Reading a nanobody interface on a carrier domain, edit by edit

Target, a carrier domain-containing protein from Alteromonadaceae: MSMRETLLSIIEQSFEELNDTREPGNLLSFHPEVALYGANSSLDSVDLVNLLLAIEERIEDELDISFTIANEKALSQKNSPFKTVKSLCDYLQIELAK
Binder, the starting nanobody: QVQLVETGGGLVQAGGSLRLSCAASGSLFNVDHMGWFRQAPGKEREFVATIKWSSGSPYYADSVKGRFTISRDNGKNMVYLQMHSLKPEDTAIYYCAAIVVFYDRDFQLLVYWGQGTQVTVSS

The site comes first. Carrier domains typically hold their cargo on a flexible arm attached to a conserved serine. The surface used here is built from helix residues, among them S45, V46, L48, V49, L53, E57, E72 and L75, and from loop residues such as Y37, A70, N71, S80 and F82. It is largely greasy, with polar edges and several acidic residues nearby.

The nanobody meets this surface mostly through its long third loop, CDR3. In the starting design, I99 rests against the target's V46 and V49, while F107 and L109 share L48 and F82. L110 and F102 reach L75, and V111 touches V49. From CDR1, D32 hydrogen-bonds to S45 and H33 touches V46. The framework adds F37, R45, F47 and W113. Binder numbering simply runs along the chain.

Structures and binding changes alike are the output of a computer model judging predicted interfaces; nothing here is measured. Each trial alters the best design so far, called the parent. An edit is carried forward only if the model prefers it.

Problem: I99 sits near the start of CDR3. What happens when the trial makes the edit I99L, one greasy side chain for another of equal size?
Solution: I99L is predicted to impair binding, and the parent stays. Isoleucine touches the target's V46 and V49; leucine keeps both and adds S45. The contact list therefore doesn't explain the loss. A possible reason is shape, since the two side chains branch at different points.

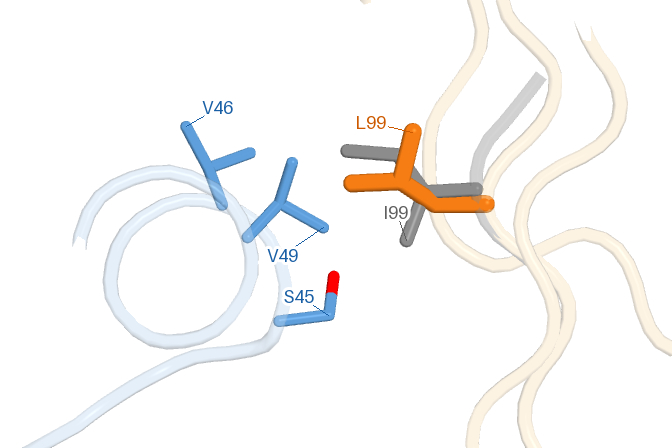
Close-up of I99L with the target's S45, V46 and V49; the old side chain is gray, the new one orange and the target's residues blue. The close-ups each come from a single predicted structure, whose polar contacts are dashed; the text goes by what most predictions agree on, which may be fewer bonds.

Problem: L109 lies in the middle of CDR3. Can it become a lysine, L109K?
Solution: The predicted effect is strongly negative, so L109 remains. In the parent, this leucine nestles among the target's S45, L48, V49 and F82. With lysine, the model can't settle on a dependable placement, so there are no new contacts to read. Lysine's positive charge probably suits such a greasy patch poorly.

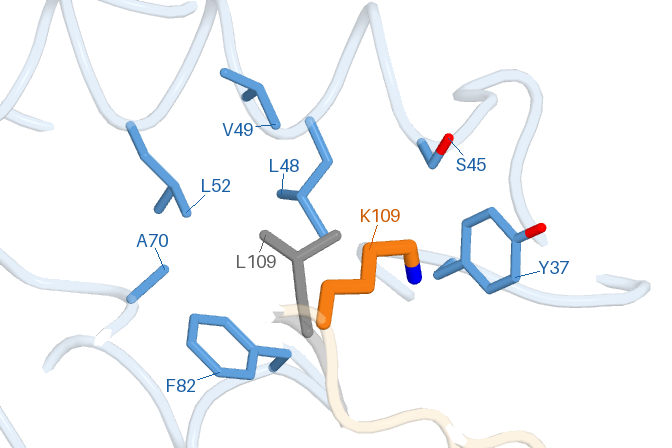
Close-up of L109K, with the variant laid onto the earlier design's pose, near the target's L48, V49 and F82.

Problem: Q108 is next door to L109. Does the edit Q108V, polar to greasy, change anything?
Solution: Predicted binding is essentially unchanged, and the parent is kept. Glutamine touches the target's L75; valine touches L75 along with A74 and F82. Elsewhere, the binder's R45 gives up its contact with L53. The extra greasy contact may be offset by that loss, though the contacts can't settle it.

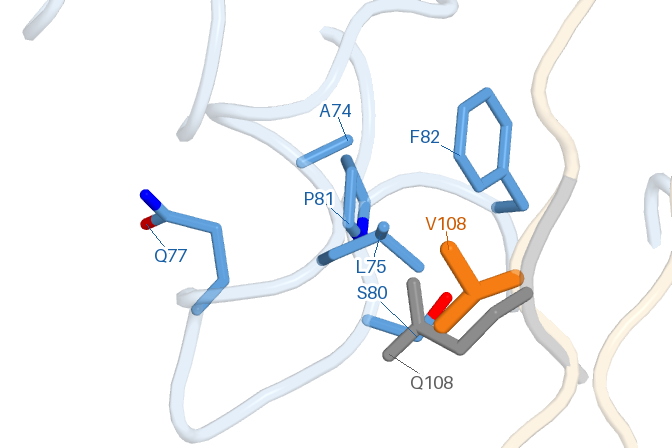
Close-up of Q108V with the target's A74, L75, S80 and F82 among the residues drawn.

Problem: Y103 is further back in CDR3. What does removing its hydroxyl, Y103F, do?
Solution: Almost nothing, by prediction: binding is about level with the parent, which stays. The tyrosine only grazes the target's Y37, and the phenylalanine has no lasting contact at all. Neighboring F102 also loses its touch on L75. A side chain that contributes so little contact probably has little to lose.

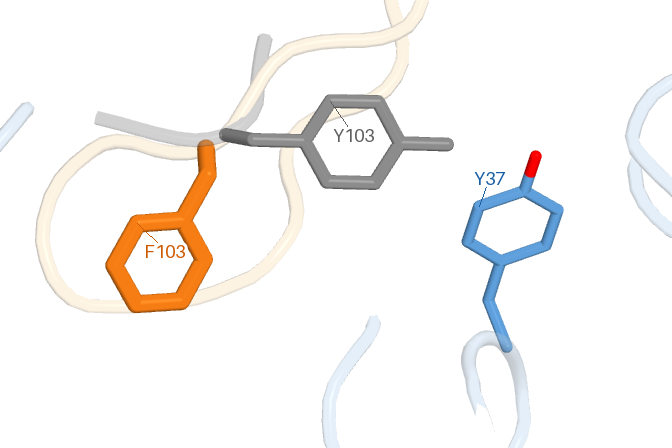
Close-up of Y103F with the target's Y37.

Problem: F102 is the neighboring aromatic residue. What follows from adding a hydroxyl to it, F102Y?
Solution: Predicted binding is again about the same, and F102 stays. Both the old and the new ring rest on the target's L75, and the binder's T50 picks up a contact with V46. Tyrosine keeps the aromatic ring, which probably explains the small effect.

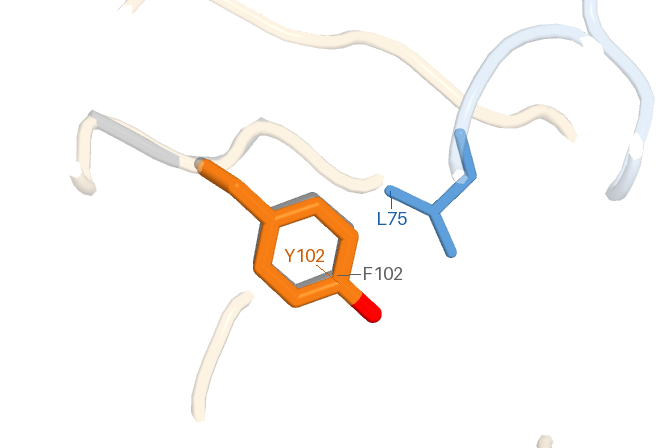
Close-up of F102Y with the target's L75.

Problem: L110 follows L109 in CDR3. What if its whole side chain is removed, L110G?
Solution: This edit is predicted to improve binding, and L110G joins the parent. The leucine rests on the target's N71 and L75, whereas the glycine only brushes N71, E72 and L75. Q108 loses L75 and W113 loses L53. In return, V111 gains contact with A70 and a backbone-to-backbone hydrogen bond with N71. Glycine's small size may give the loop room to place V111 better.

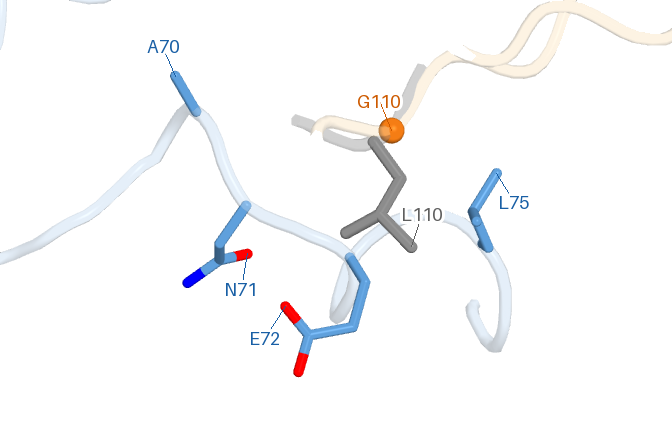
Close-up of L110G with the target's A70, N71, E72 and L75.

Problem: V111 now adjoins that glycine. Can it be trimmed to alanine, V111A?
Solution: The edit is predicted to impair binding severely, so the valine stays. In the parent, V111 touches the target's V49 and A70 while its backbone hydrogen-bonds with the backbones of N71 and E72. The alanine variant has no placement the model trusts. Alanine is greasy too, but it may be too small to fill the space.

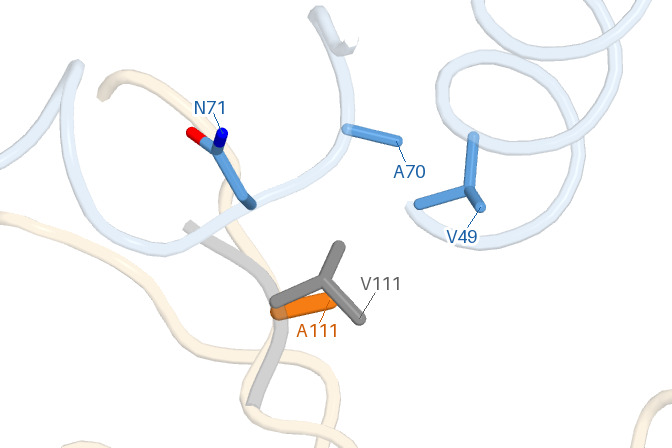
Close-up of V111A, with the variant laid onto the earlier design's pose, near the target's V49, A70 and N71.

Problem: D32 is in CDR1, away from the long loop. What if its acid is removed, D32A?
Solution: Predicted binding is greatly reduced, and the parent keeps D32. The aspartate hydrogen-bonds to the target's S45, and alanine has no polar side-chain group to replace that bond. The model finds no reliable pose for the variant, which suggests that the polar contact matters.

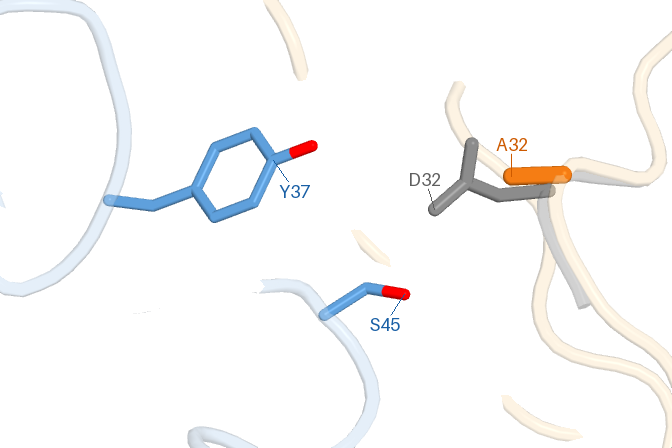
Close-up of D32A, with the variant laid onto the earlier design's pose, near the target's Y37 and S45.

Problem: The same position can keep its acid on a longer side chain. How does D32E compare?
Solution: Predicted binding is practically unchanged, so D32 remains by default. Glutamate makes the same hydrogen bond to the target's S45 as aspartate does. Set beside D32A, this suggests that the acidic group counts for more than the exact length of the side chain.

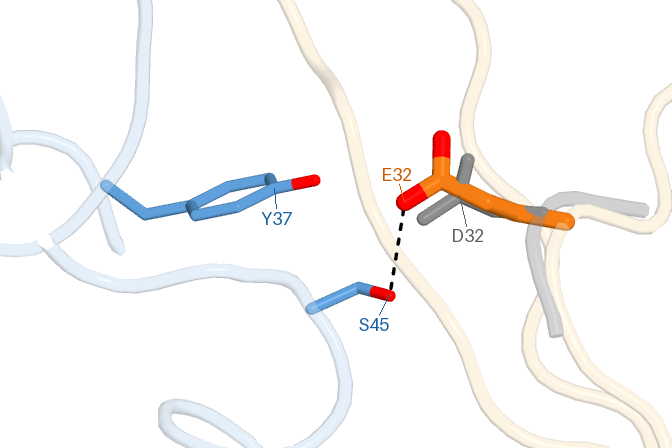
Close-up of D32E with the target's Y37 and S45.

Problem: Y103 returns, this time with a sharper change of character. Does Y103D, aromatic to acidic, matter?
Solution: The model sees no real difference, and the parent carries on. The tyrosine just grazes the target's Y37 and G38; the aspartate makes no steady contact. As with Y103F, the likely reason is that this side chain does little at the interface.

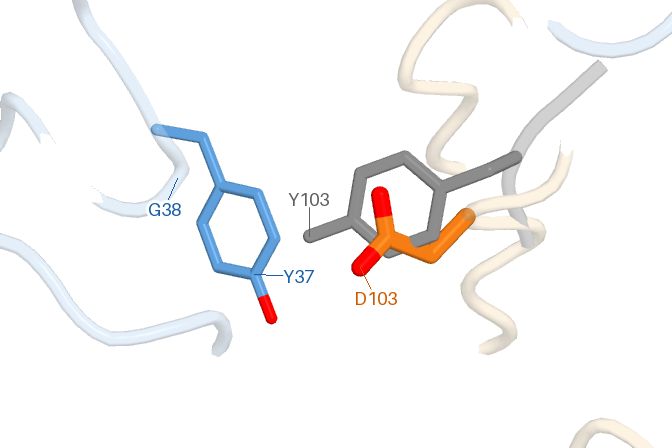
Close-up of Y103D with the target's Y37 and G38.

Problem: F107 is close to the tip of CDR3. What does adding a hydroxyl, F107Y, do here?
Solution: The predicted effect is positive, and F107Y joins L110G in the parent. Phenylalanine touches the target's Y37, L48 and F82, and its backbone hydrogen-bonds to S80. Tyrosine keeps Y37 but trades the rest for G38 and A39. Q108 regains L75 and adds a side-chain hydrogen bond to the backbone of A74, while L109 gains Y37. The more polar ring may suit this loop better, though the neighbors' shifts could matter as much.

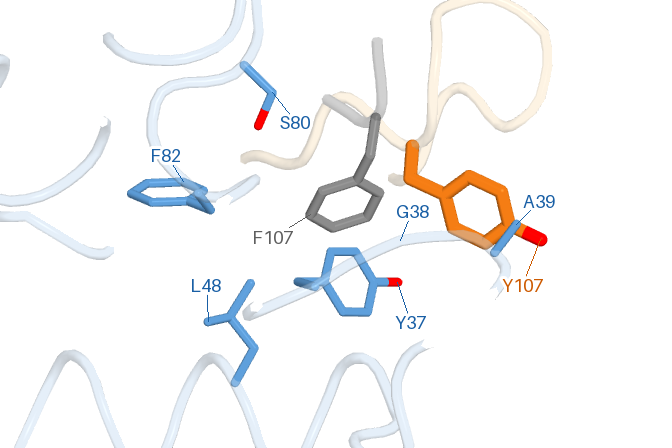
Close-up of F107Y with the target's Y37, G38, A39, L48, S80 and F82.

Problem: F102 comes up again. Can a smaller, more polar ring replace it, F102H?
Solution: Predicted binding holds steady, and F102 stays. Phenylalanine rests on the target's L75, which histidine only brushes, but the binder's V100 now touches L75 instead. Histidine is still aromatic, and that, together with V100's new contact, may be enough.

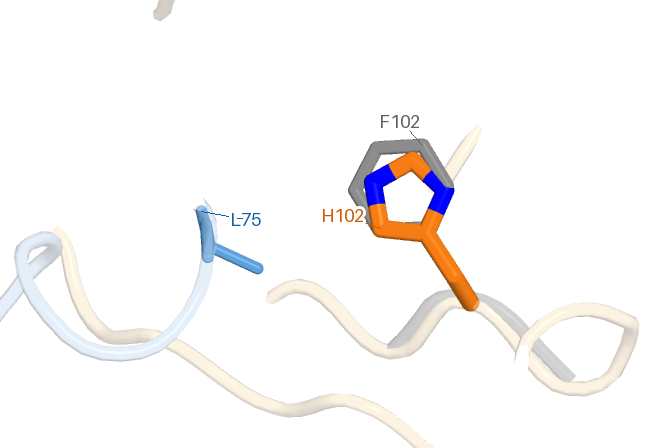
Close-up of F102H with the target's L75.

Problem: Y112 is near the end of CDR3. What becomes of the interface with Y112R, a positive charge in place of an aromatic ring?
Solution: The edit is predicted to impair binding badly, and the tyrosine is retained. Y112 rests on the target's E72 and L75, but the arginine holds no steady contact, even with acidic E72 close to the old ring. Q108 also loses L75 and its bond to A74's backbone. Losing the ring's greasy surface probably costs more than the new charge brings.

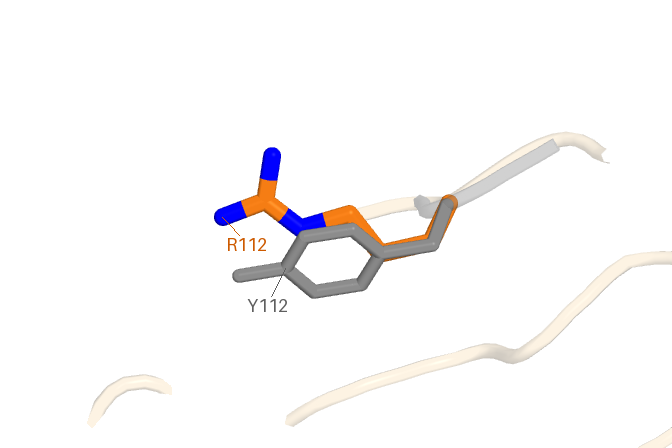
Close-up of Y112R, with the old binder laid onto the new pose and no target residue close enough to be drawn.

Problem: What if F102 stays greasy but loses its ring, F102L?
Solution: Predicted binding drops sharply, so the parent is untouched. Leucine still rests on the target's L75, so that contact alone can't account for the loss. Y112 lets go of L75, and Q108 loses its bond to A74's backbone. Since tyrosine and histidine are both tolerated here, the missing aromatic ring is a reasonable suspect.

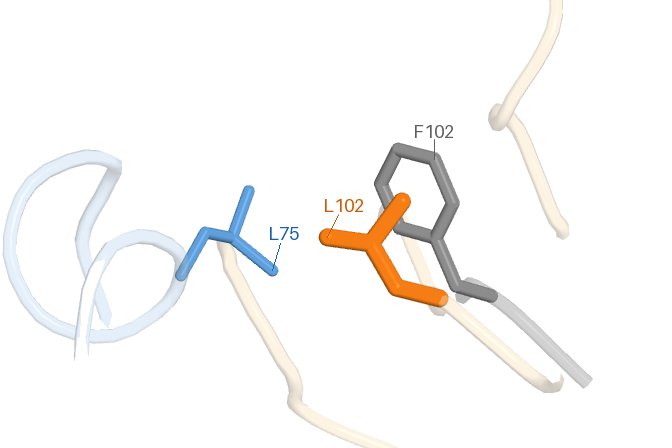
Close-up of F102L with the target's L75.

Problem: Alanine is smaller than V111; leucine is larger. How does V111L fare?
Solution: It is predicted to be far worse than the parent, and valine stays. Both side chains touch the target's V49 and A70, but leucine swaps N71 for L75 and loses the backbone bonds with N71 and E72. D32 now lies near D44, a like charge, although H33 and K52 make new polar contacts with D44. Taken with V111A, the result suggests a close fit for size.

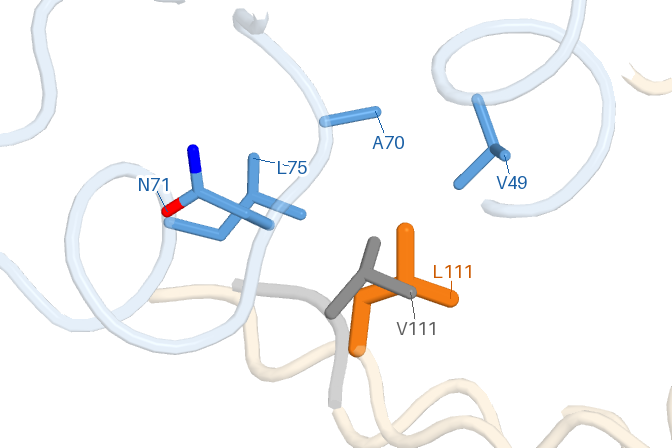
Close-up of V111L with the target's V49, A70, N71 and L75.

Problem: Q108 now makes more contacts than it did at the start. Does Q108V cost anything in this parent?
Solution: Predicted binding is still about the same, and glutamine stays. Its side chain hydrogen-bonds to the backbones of the target's A74 and Q77 and rests on L75 and S80. Valine loses the bonds but keeps both packing contacts. Meanwhile, R105 bonds to the backbones of L75 and Q77, which may make up the difference.

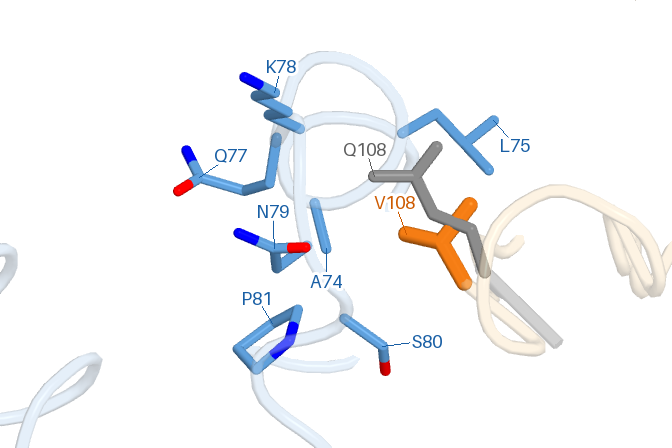
Close-up of Q108V in the later parent, with the target's A74, L75, Q77 and S80 among the residues drawn.

Problem: Could the same position take the rigid residue proline, Q108P?
Solution: The predicted effect is negative, and the parent stands. Proline loses both hydrogen bonds and only brushes the target's A74, L75 and S80. Valine loses those bonds too at no predicted cost, so the weaker packing is the likelier reason.

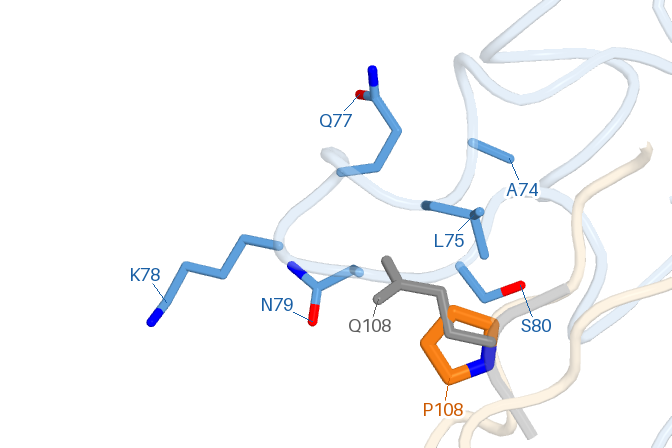
Close-up of Q108P with the target's A74, L75, Q77 and S80 among the residues drawn.

Problem: V101 is in the first half of CDR3. What does an acid do there, V101E?
Solution: Binding is predicted to be weaker, so the valine remains. Valine only grazes the target's Y37 and S45, and glutamate only grazes S45. Around it, Y107 trades G38 and A39 for L48, Q108 loses its bond to A74's backbone, and V100 and Y103 gain contacts. These mixed changes don't explain the loss clearly; a negative charge may simply be unwelcome on a target this rich in acids.

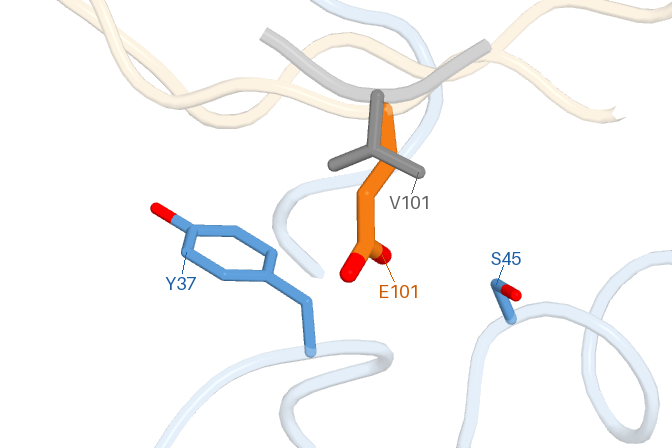
Close-up of V101E with the target's Y37 and S45.

Problem: I99 is the last position to revisit. Does I99T, which keeps the branching but adds a hydroxyl, work?
Solution: Predicted binding is much reduced, and the isoleucine stays. Threonine turns to the target's S45, touching it and hydrogen-bonding to it, but gives up V46 and V49. Trading greasy contact for polar contact probably doesn't pay here.

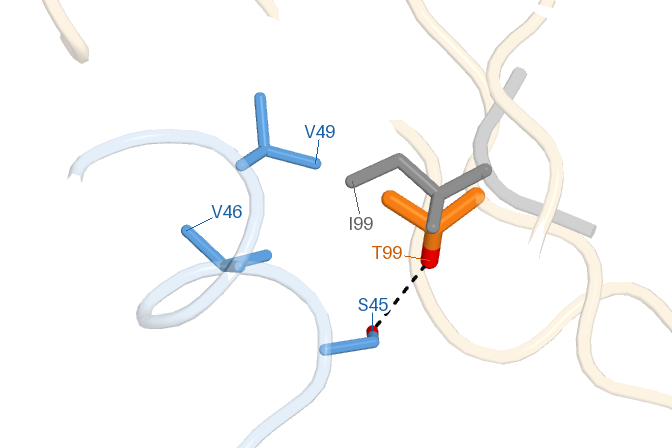
Close-up of I99T with the target's S45, V46 and V49.

The best design is therefore the start with L110G and F107Y, and its predicted binding is far better than the start's.

Final design: QVQLVETGGGLVQAGGSLRLSCAASGSLFNVDHMGWFRQAPGKEREFVATIKWSSGSPYYADSVKGRFTISRDNGKNMVYLQMHSLKPEDTAIYYCAAIVVFYDRDYQLGVYWGQGTQVTVSS

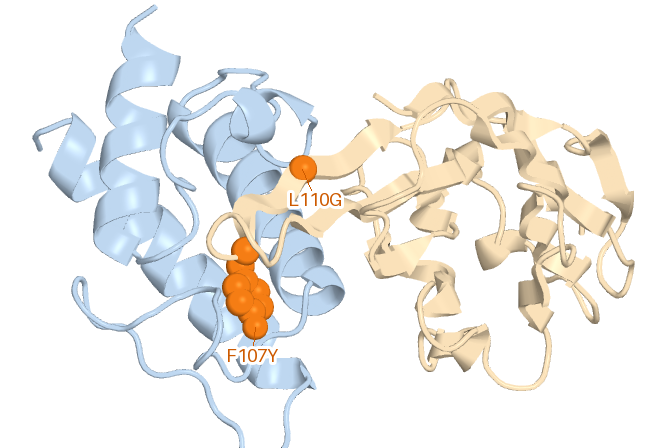
The whole final complex, with the target pale blue, the binder pale orange and the side chains that differ from the start shown as orange spheres.

What does this target want from a binder? The predictions favor a greasy core in CDR3. Position 99 should stay isoleucine, facing the target's V46 and V49, since both leucine and threonine are predicted to be worse. Position 109 wants a greasy side chain among L48, F82 and their neighbors, and lysine is a poor choice. Position 111 wants valine beside V49 and A70, as both smaller alanine and larger leucine fare badly.

Around that core, position 102 favors an aromatic ring near L75, whether phenylalanine, tyrosine or histidine. Position 112 favors its tyrosine over arginine. Position 107 favors tyrosine over phenylalanine, beside Y37, G38 and A39. Position 110 favors glycine over leucine, a reminder that removing a contact can help its neighbors. In CDR1, position 32 needs an acid to reach S45, and either length will do.

Other places are more forgiving. Position 103 accepts quite different side chains, and position 108 accepts glutamine or valine but not proline. The predictions advise against an acid at position 101. The framework contacts were never edited directly, nor was D106, which forms a salt bridge with the target's K83 in the final model, so their importance remains open.